The target is a DUF1566 domain-containing protein from Bdellovibrionota: MRYLYLIPFFFISTAFAKPCGLQGTVEDRIKDCNQSKGNFVLVSATDKGVEFYQDTKTKLIWGSRIPTDFNHYGSQKACDDEVSGYEVLGSLKWRLPSIREYETAAANGMKEALPNMNHWFWSSTPVKTRRKYRRRAVPASVYLWDGSEQKTDVGDLKDGASVRCVAKDS

Our starting design is a 64-residue minibinder: MRPRHTAAVEVDGKTYTGEFFIHEPGSLDYSVTRINGIYDYDTSDELVEKIFDELDKVVEELNR

Predicted structure:
């Protein structure tokens, strides 16, 4: 007589933070969310899964990845004014992070805390060019953050990459 | 990815390390990504200009 073991294993957890931090000061929102991941605290989470974290070492607030790719030109404006999906914190002054801000946040545990880090990210930090005179060269390149490898790299103007924005509490 | 180069140059008795890439093979146009590991160095700084003058020589040698 044989026993057939029936073991139902379907536990796939798709965990977005439940909505929190939807109004008030940054401090009020952090308190309402009451969640941390290492050096990062959840500031706000929307019902669409858009999440915002503050790096407690720098007080810099990190937004979610904007769900599209940008070329270099588009990336330099992506955090200006009406940042798509960031309306819950629309009163903050959002901007593109510098490459040093990415490096500092990575040292503070950003990859483990923030979702969707396995992408290339545009930064605001230009690569500086030395040229000998005689012709116009192109290249206003900027640094990219390799979120998968947690390292700095240089953008090609032809490439697409992701954006996420940062702000300070006023 | 363009090949990255590193070179040490001397300015006013001090050594500075430049990280850079050359825009295309044989070009004298190059981009300095870091000086002594620092990205946000000030290109209007007279010291940085002297470091660039020394790196110009390195780039010329790499093209020979």

Let's look at the site. The target offers Ile99, Arg100 and Glu103 in helical structure, and Tyr143, Thr152, Asp153 and Val154 in strands. A loop runs from Thr125 through the basic residues Lys128, Arg130, Arg131 and Lys132, and other loops contribute Ala140, Ser141, Asp156, Lys158 and Asp159.

Every structure and every change in binding here is a model's prediction, not a measurement. We compare each mutant with the parent, the best design so far. Substitutions are always in the binder, and all the target residues we discuss are numbered 99 or higher.

We begin with Tyr41 to Asp, Thr43 to Asp and Asp56 to Gln, which our calculations indicate disfavor complex formation. A binder loop gains two acids, and the helix loses one. Neither parent nor mutant can be placed reliably on the target, so contacts offer no explanation.

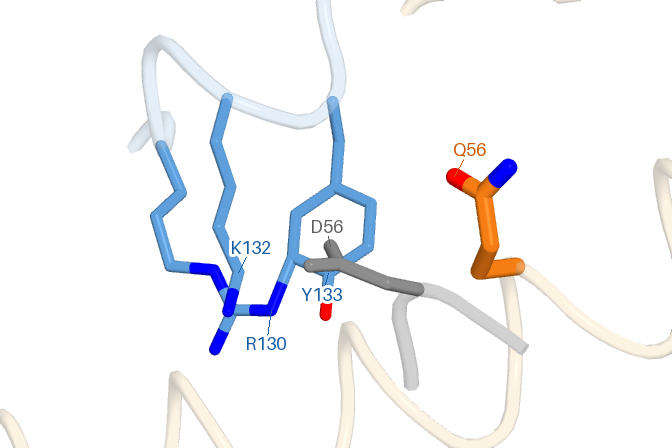
Asp56 to Gln is shown with target Arg130, Lys132 and Tyr133, the old side chain in gray, the new in orange and the target's residues in blue. Dashes in these pictures mark polar contacts in a single prediction; a bond that most other predictions lack is treated as absent in the text.

Next come Leu28 to Gln, Asp29 to Ala and Asp56 to Ser. Basically, they push predicted binding downward. This removes acids from a loop and the helix, but again there is no dependable arrangement to inspect. We keep the starting design.

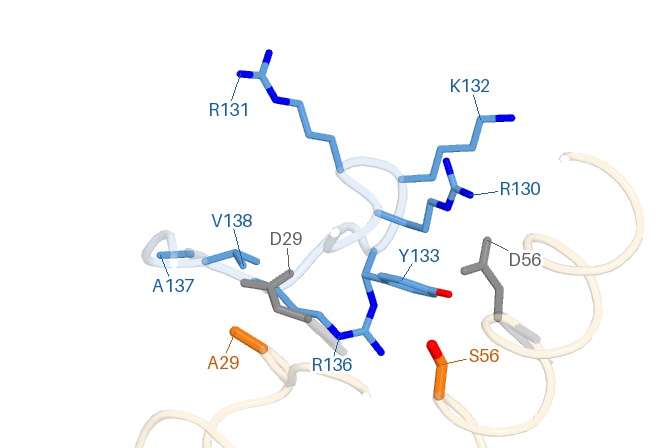
Asp29 to Ala and Asp56 to Ser appear with target residues including Arg130, Arg131 and Lys132.

With Arg4 to Ser, Ser31 to Trp and Asp56 to Lys, the binder is expected to bind less avidly. The third strand acquires a bulky ring and a helix charge is reversed, though with the placement still uncertain we cannot say what matters.

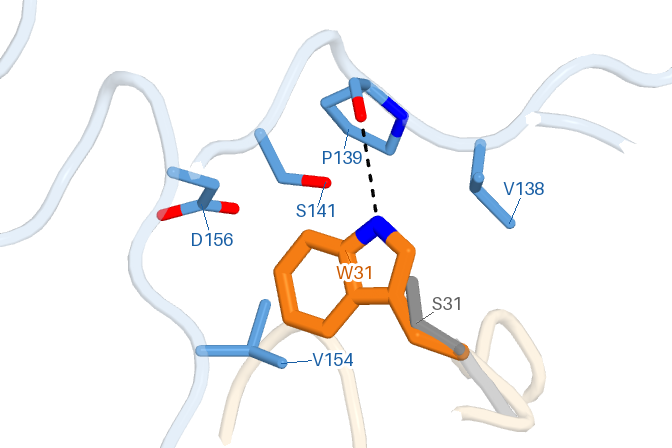
Ser31 to Trp appears with target Val138, Pro139, Ser141 and Val154, the old binder laid onto the new pose.

Now take Thr33 to Ile, Tyr39 to Val and Thr43 to Leu. In the model, this mutant may well bind far more tightly than the parent. A credible complex emerges. Ile33, in the third strand, rests against target Val154 and hydrogen-bonds through its backbone to Tyr143. Val39, in a loop, nestles among Ile99, Glu103, Tyr143 and Thr152, with its backbone bonded to Arg100. Leu43 makes no lasting contact. Compact hydrocarbon side chains plausibly suit this partly nonpolar patch, although the substitutions share the credit. This is our new parent.

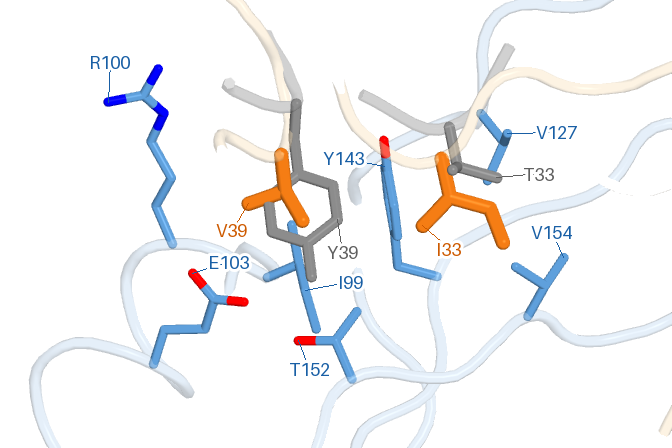
Tyr39 to Val and Thr33 to Ile are shown with target Ile99, Tyr143, Thr152 and Val154.

If we introduce Ile33 to Met and Phe52 to Trp, what we see is looser predicted binding. Met33 retains isoleucine's contacts and reaches target Asp153. Trp52, on the helix, adds Thr129 to its neighbors Lys128 and Arg130, while binder Asp56 loses touch with Arg130. The larger side chains touch more, but perhaps fit less comfortably. The parent stays.

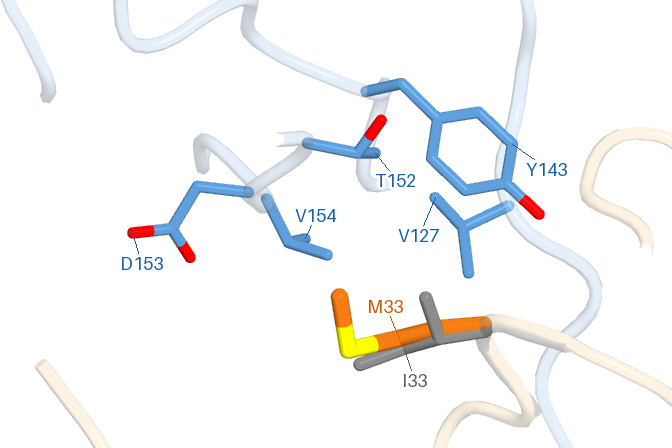
Ile33 to Met is shown with target Tyr143, Asp153 and Val154.

Consider four loop substitutions: Leu28 to Glu, Asp29 to Ser, Val39 to Leu and Asp40 to Ser. Together they are expected to strengthen the complex. Glu28 gives up target Tyr133 but stays against Lys132, whose charge it complements. Ser29 only grazes the basic loop, where aspartate contacted Arg131 and bonded to Lys132. Leu39 keeps Tyr143 and Thr152 while leaving the target's helical residues.

At position 40, the backbone trades Arg100 for Lys128, and the serine hydroxyl bonds to Tyr143 and the Lys128 backbone. Binder Arg34 likewise moves from Glu103 to the Thr152 backbone, and Tyr41 from Lys128 to Thr125 and Pro126. The new hydrogen bonds may outweigh the losses. We carry all four substitutions forward.

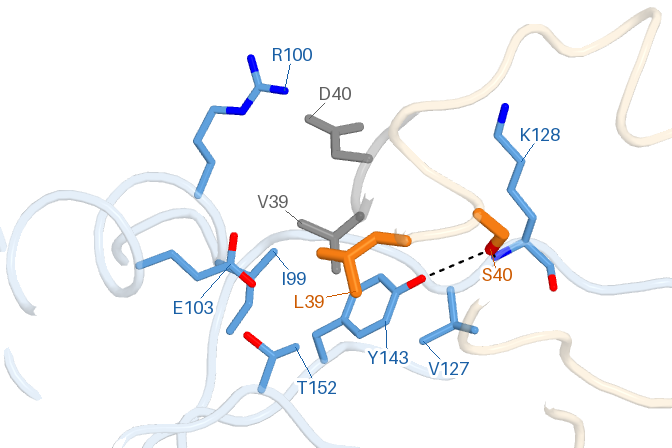
Val39 to Leu and Asp40 to Ser appear with target Arg100, Lys128, Tyr143 and Thr152.

Our calculations indicate that Phe21 to Leu, Tyr30 to Phe and Phe52 to Tyr strongly disfavor complex formation. Leu21 still touches target Val154, and Tyr52 bonds to the Lys128 backbone, but the binder shifts. Position 30 loses its backbone pairing with Arg130, Ser31 its bond to Thr129, and Val32 its pairing with Lys128. These conservative substitutions seem to unzip the third strand from the target loop, and we keep the parent.

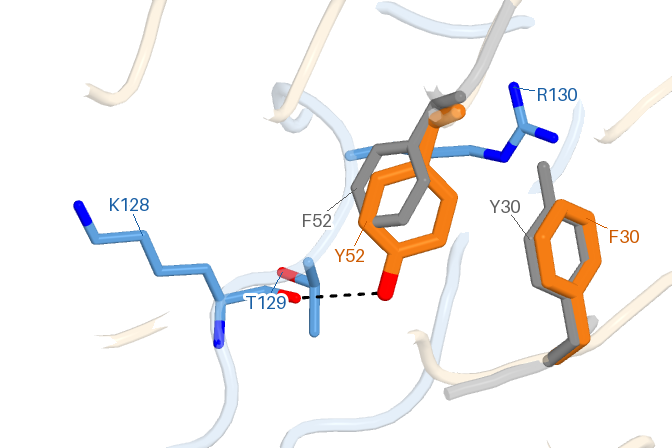
Phe52 to Tyr and Tyr30 to Phe appear with target Lys128, Thr129 and Arg130, the old binder laid onto the new pose.

What about Glu28 to Gln, Tyr30 to Asp, Leu39 to Asp and Asp45 to Gln? Basically, they push computed binding sharply downward. The model no longer settles on a complex. We have removed the ring lying on target Arg130 and the acid paired with Lys128, and put a charge where leucine met Tyr143. Any of these could contribute.

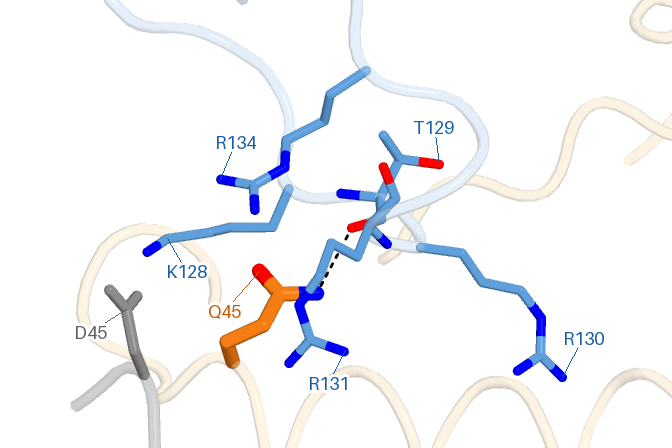
Asp45 to Gln is shown with target Lys128, Arg130, Arg131 and Arg134.

With Phe52 to Leu and Asp56 to Tyr, both on the helix, the binder is predicted to bind much less avidly. Leu52 keeps target Lys128 and Arg130 but misses Thr129. Asp56 had salt bridges to Arg130 and Lys132, whereas tyrosine finds no regular partner. Lost charge pairing is a likely cost, possibly alongside poorer packing.

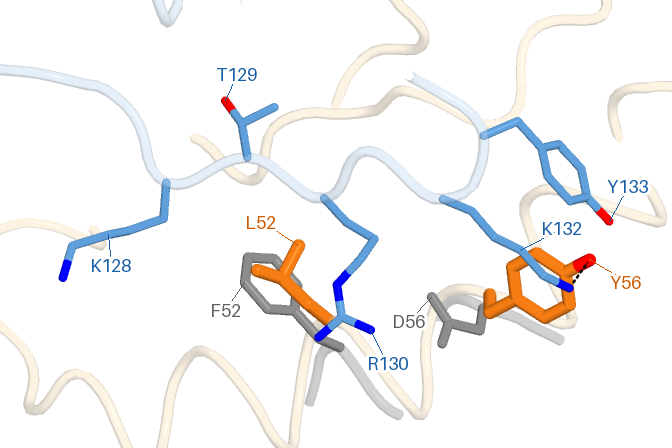
Phe52 to Leu and Asp56 to Tyr appear with target Lys128, Thr129, Arg130 and Lys132.

The mutant with Glu28 to Met, Tyr30 to Asp, Leu39 to Glu and Tyr41 to Leu may well bind far less tightly than the parent, the model says. It docks differently. Asp30 finds a salt bridge to target Arg131 but loses the backbone pairing with Arg130. Met28 leaves Lys132, Glu39 leaves Tyr143 and Thr152, and Leu41 retains only Thr125. Apparently the placement of acids matters, even against so basic a site.

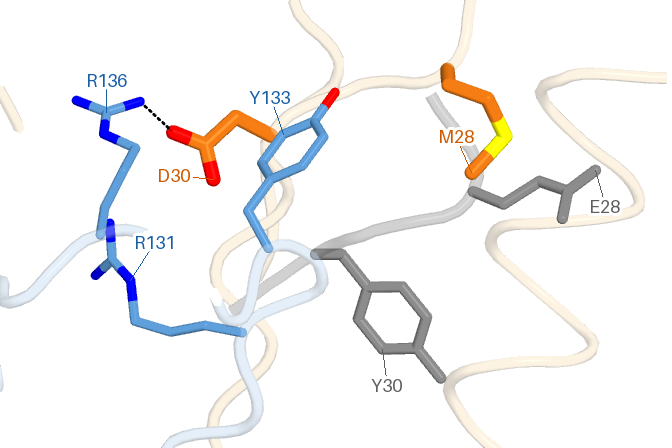
Tyr30 to Asp and Glu28 to Met appear with target Arg131, Tyr133 and Arg136, the old binder laid onto the new pose.

If we introduce Tyr30 to Trp, Val32 to Tyr and Ser40 to Glu, we see much looser modelled binding. No trustworthy placement remains. In the parent, these positions hydrogen-bond to the target backbone at Arg130 or Lys128. Enlarging them all might prevent that close approach.

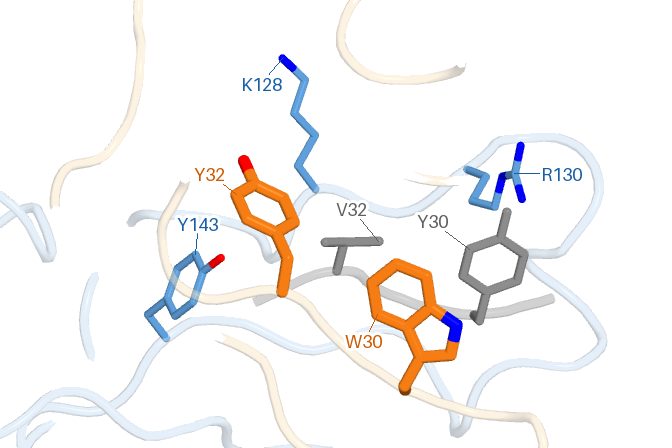
Val32 to Tyr and Tyr30 to Trp are shown with target Lys128, Arg130 and Tyr143.

On the same parent, Glu28 to Leu and Tyr30 to Ala are expected to weaken the complex greatly. Leu28 moves from target Lys132 to Tyr133. Ala30 preserves the backbone bond to Arg130 but has no ring to lay against it, and binder Arg34 and Leu39 both release Thr152. So backbone pairing at position 30 seems insufficient by itself.

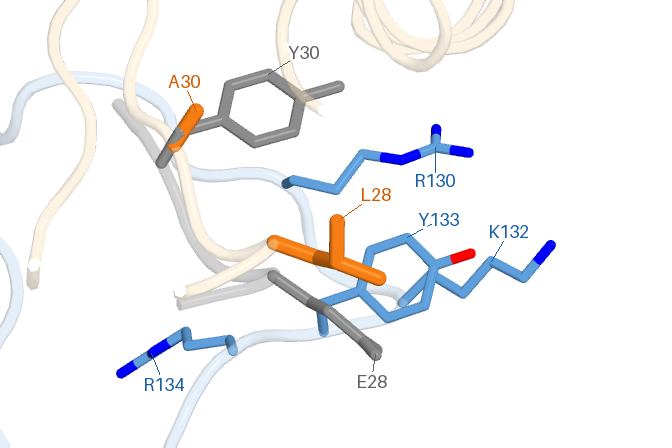
Tyr30 to Ala and Glu28 to Leu appear with target Arg130, Lys132 and Tyr133.

For Glu28 to Gly, Leu39 to Pro and Leu43 to Val, our calculations indicate that complex formation is strongly disfavored. Gly28 merely brushes target Lys132, Pro39 keeps Tyr143 without Thr152, and position 43 loses its backbone bond to Lys128. Binder Tyr41 swings from Pro126 toward Ile99, Glu103 and Tyr143. Flexible glycine and rigid proline could each be reshaping a loop.

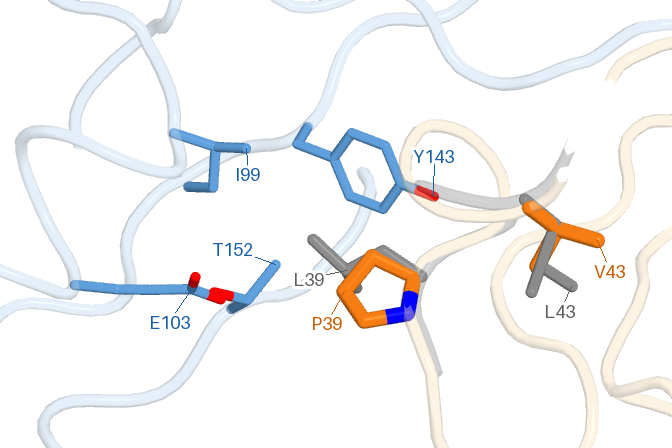
Leu39 to Pro and Leu43 to Val appear with target Ile99, Glu103, Tyr143 and Thr152.

Now we have Tyr30 to Gln and Asp45 to Tyr, which push predicted binding a long way down. Gln30 only skims the target loop, without the backbone bond to Arg130, and neighboring Ser31 lets go of Thr129. Tyr45 contacts Arg134 in place of the salt bridge to Lys128. That exchange apparently cannot make up for a loosened strand.

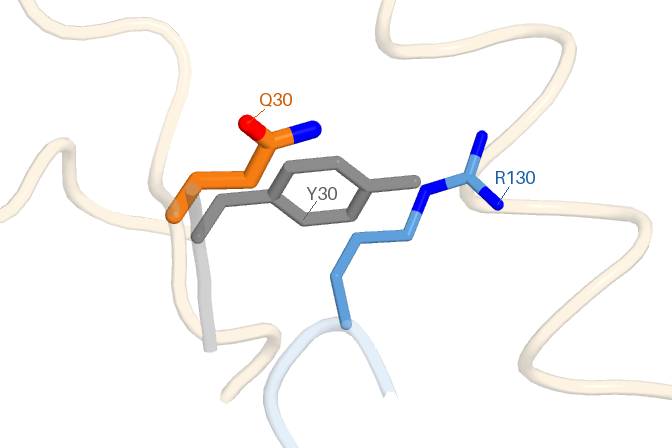
Tyr30 to Gln is shown with target Arg130.

With Arg4 to Tyr, Phe52 to Arg and Asp56 to Val, we expect the binder to bind far less avidly. Its position becomes uncertain. The parent's Arg4 pairs with target Asp153, and its Asp56 with Arg130 and Lys132. Both binder charges disappear, and Arg52 would face the basic loop, where repulsion seems likely.

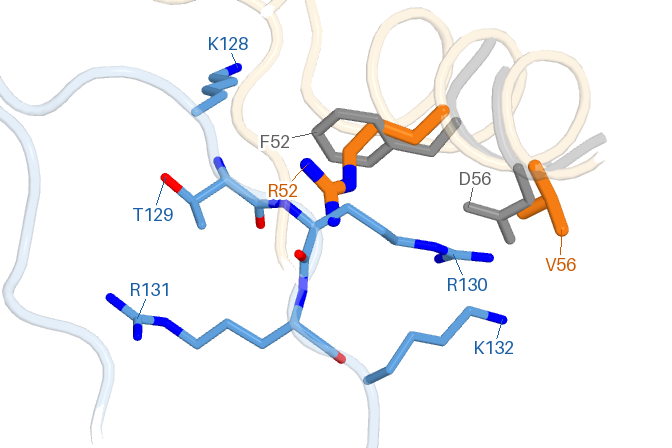
Phe52 to Arg and Asp56 to Val appear with target Lys128 through Lys132, the mutant laid onto the parent's pose.

Take Phe21 to Gly and Leu43 to Val. By prediction, this mutant may well bind more tightly than the parent. Gly21, in the second strand, gives up target Val154, and binder Met1 now lies against it. Val43 keeps the backbone bond to Lys128. Removing the ring may make room for Met1, but the contacts do not clearly explain the gain, and we have already seen Val43 in a mutant that fared much worse. Both substitutions enter the new parent.

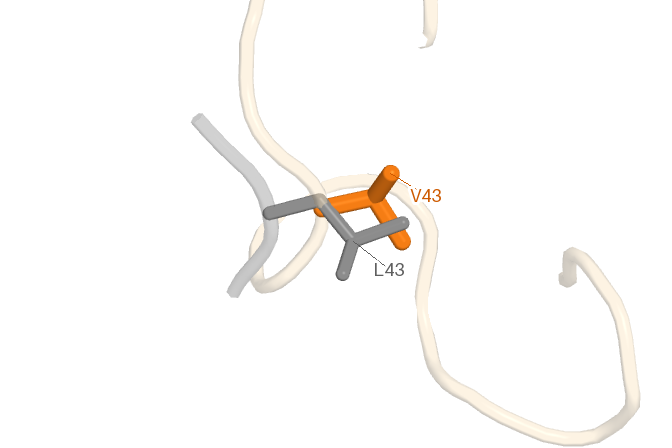
Leu43 to Val is shown with no target residue near enough to draw.

If we introduce Tyr30 to Leu and Ser31 to Ile, we see far looser computed binding. Leu30 holds the backbone bond to target Arg130 but no longer lies against it. Ile31 touches Val127, Thr129 and Val154, yet lacks the hydroxyl that bonded to Thr129 and Ser141. Binder Ser40 also loses its bond to the Lys128 backbone. New contacts elsewhere apparently do not compensate, and the parent stays.

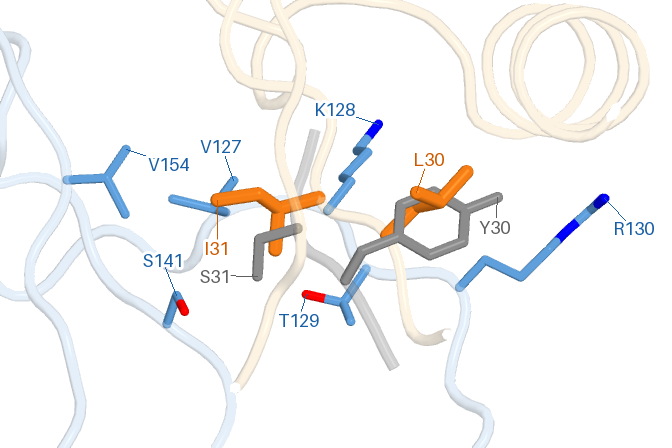
Ser31 to Ile and Tyr30 to Leu appear with target Val127, Thr129, Arg130 and Ser141.

Then there are Ser27 to Asp, Ser40 to Thr and Val48 to Arg, which are expected to weaken the complex greatly. Position 27 stays clear of the interface. Thr40 touches target Lys128 but loses serine's hydrogen bonds to it and Tyr143. On the helix, Arg48 brings positive charge beside Lys128, which also loses its bond to binder Val43 and its salt bridge to Asp45. Crowding and repulsion around this lysine are plausible causes.

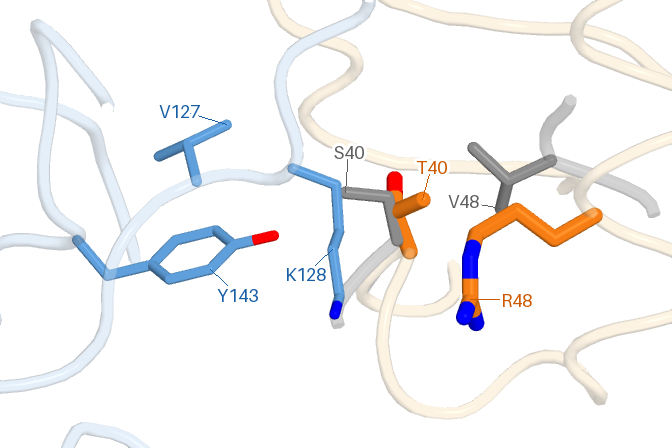
Ser40 to Thr and Val48 to Arg appear with target Val127, Lys128 and Tyr143.

The best design overall is therefore the parent that gained Gly21 and Val43: MRPRHTAAVEVDGKTYTGEFGIHEPGSESYSVIRINGILSYDVSDELVEKIFDELDKVVEELNR

It differs from the start by Phe21 to Gly, Leu28 to Glu, Asp29 to Ser, Thr33 to Ile, Tyr39 to Leu, Asp40 to Ser and Thr43 to Val. Its predicted binding is far better, and its interface is modelled with confidence.

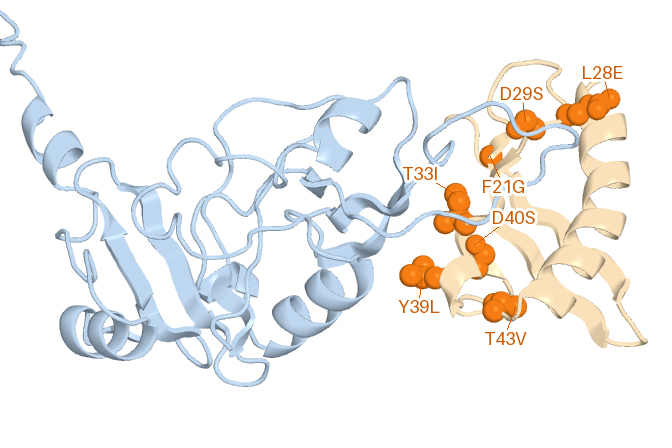
The whole complex shows the target in pale blue and the binder in pale orange, with side chains that differ from the start as orange spheres.

So what does this target want? Because substitutions always come in groups here, individual preferences are inferences. The predictions favor a binder strand that pairs with the target loop, joining the backbones of positions 30 and 32 to Arg130 and Lys128. They favor tyrosine at 30, since every mutant replacing it fares much worse, and small hydrogen-bonding serines at 31 and 40.

They also favor branched hydrocarbons, with Ile33 against target Val154 and Leu39 against Tyr143 and Thr152, while binder Tyr41, Val48 and Phe52 cover the target loop. Around that core, the charges are complementary: binder Glu28 meets Lys132, Asp42 meets Arg100, Asp45 meets Lys128, and Glu49, Asp53 and Asp56 surround Arg130. Binder Arg2 and Arg4 pair with Asp153, and Glu24 with Lys158.

The predictions argue against extra bulk along the pairing strand or at position 40, an acid or proline at 39, replacing Phe52, removing the acids at 45 and 56, and positive charge on the helix face that meets the target's basic loop.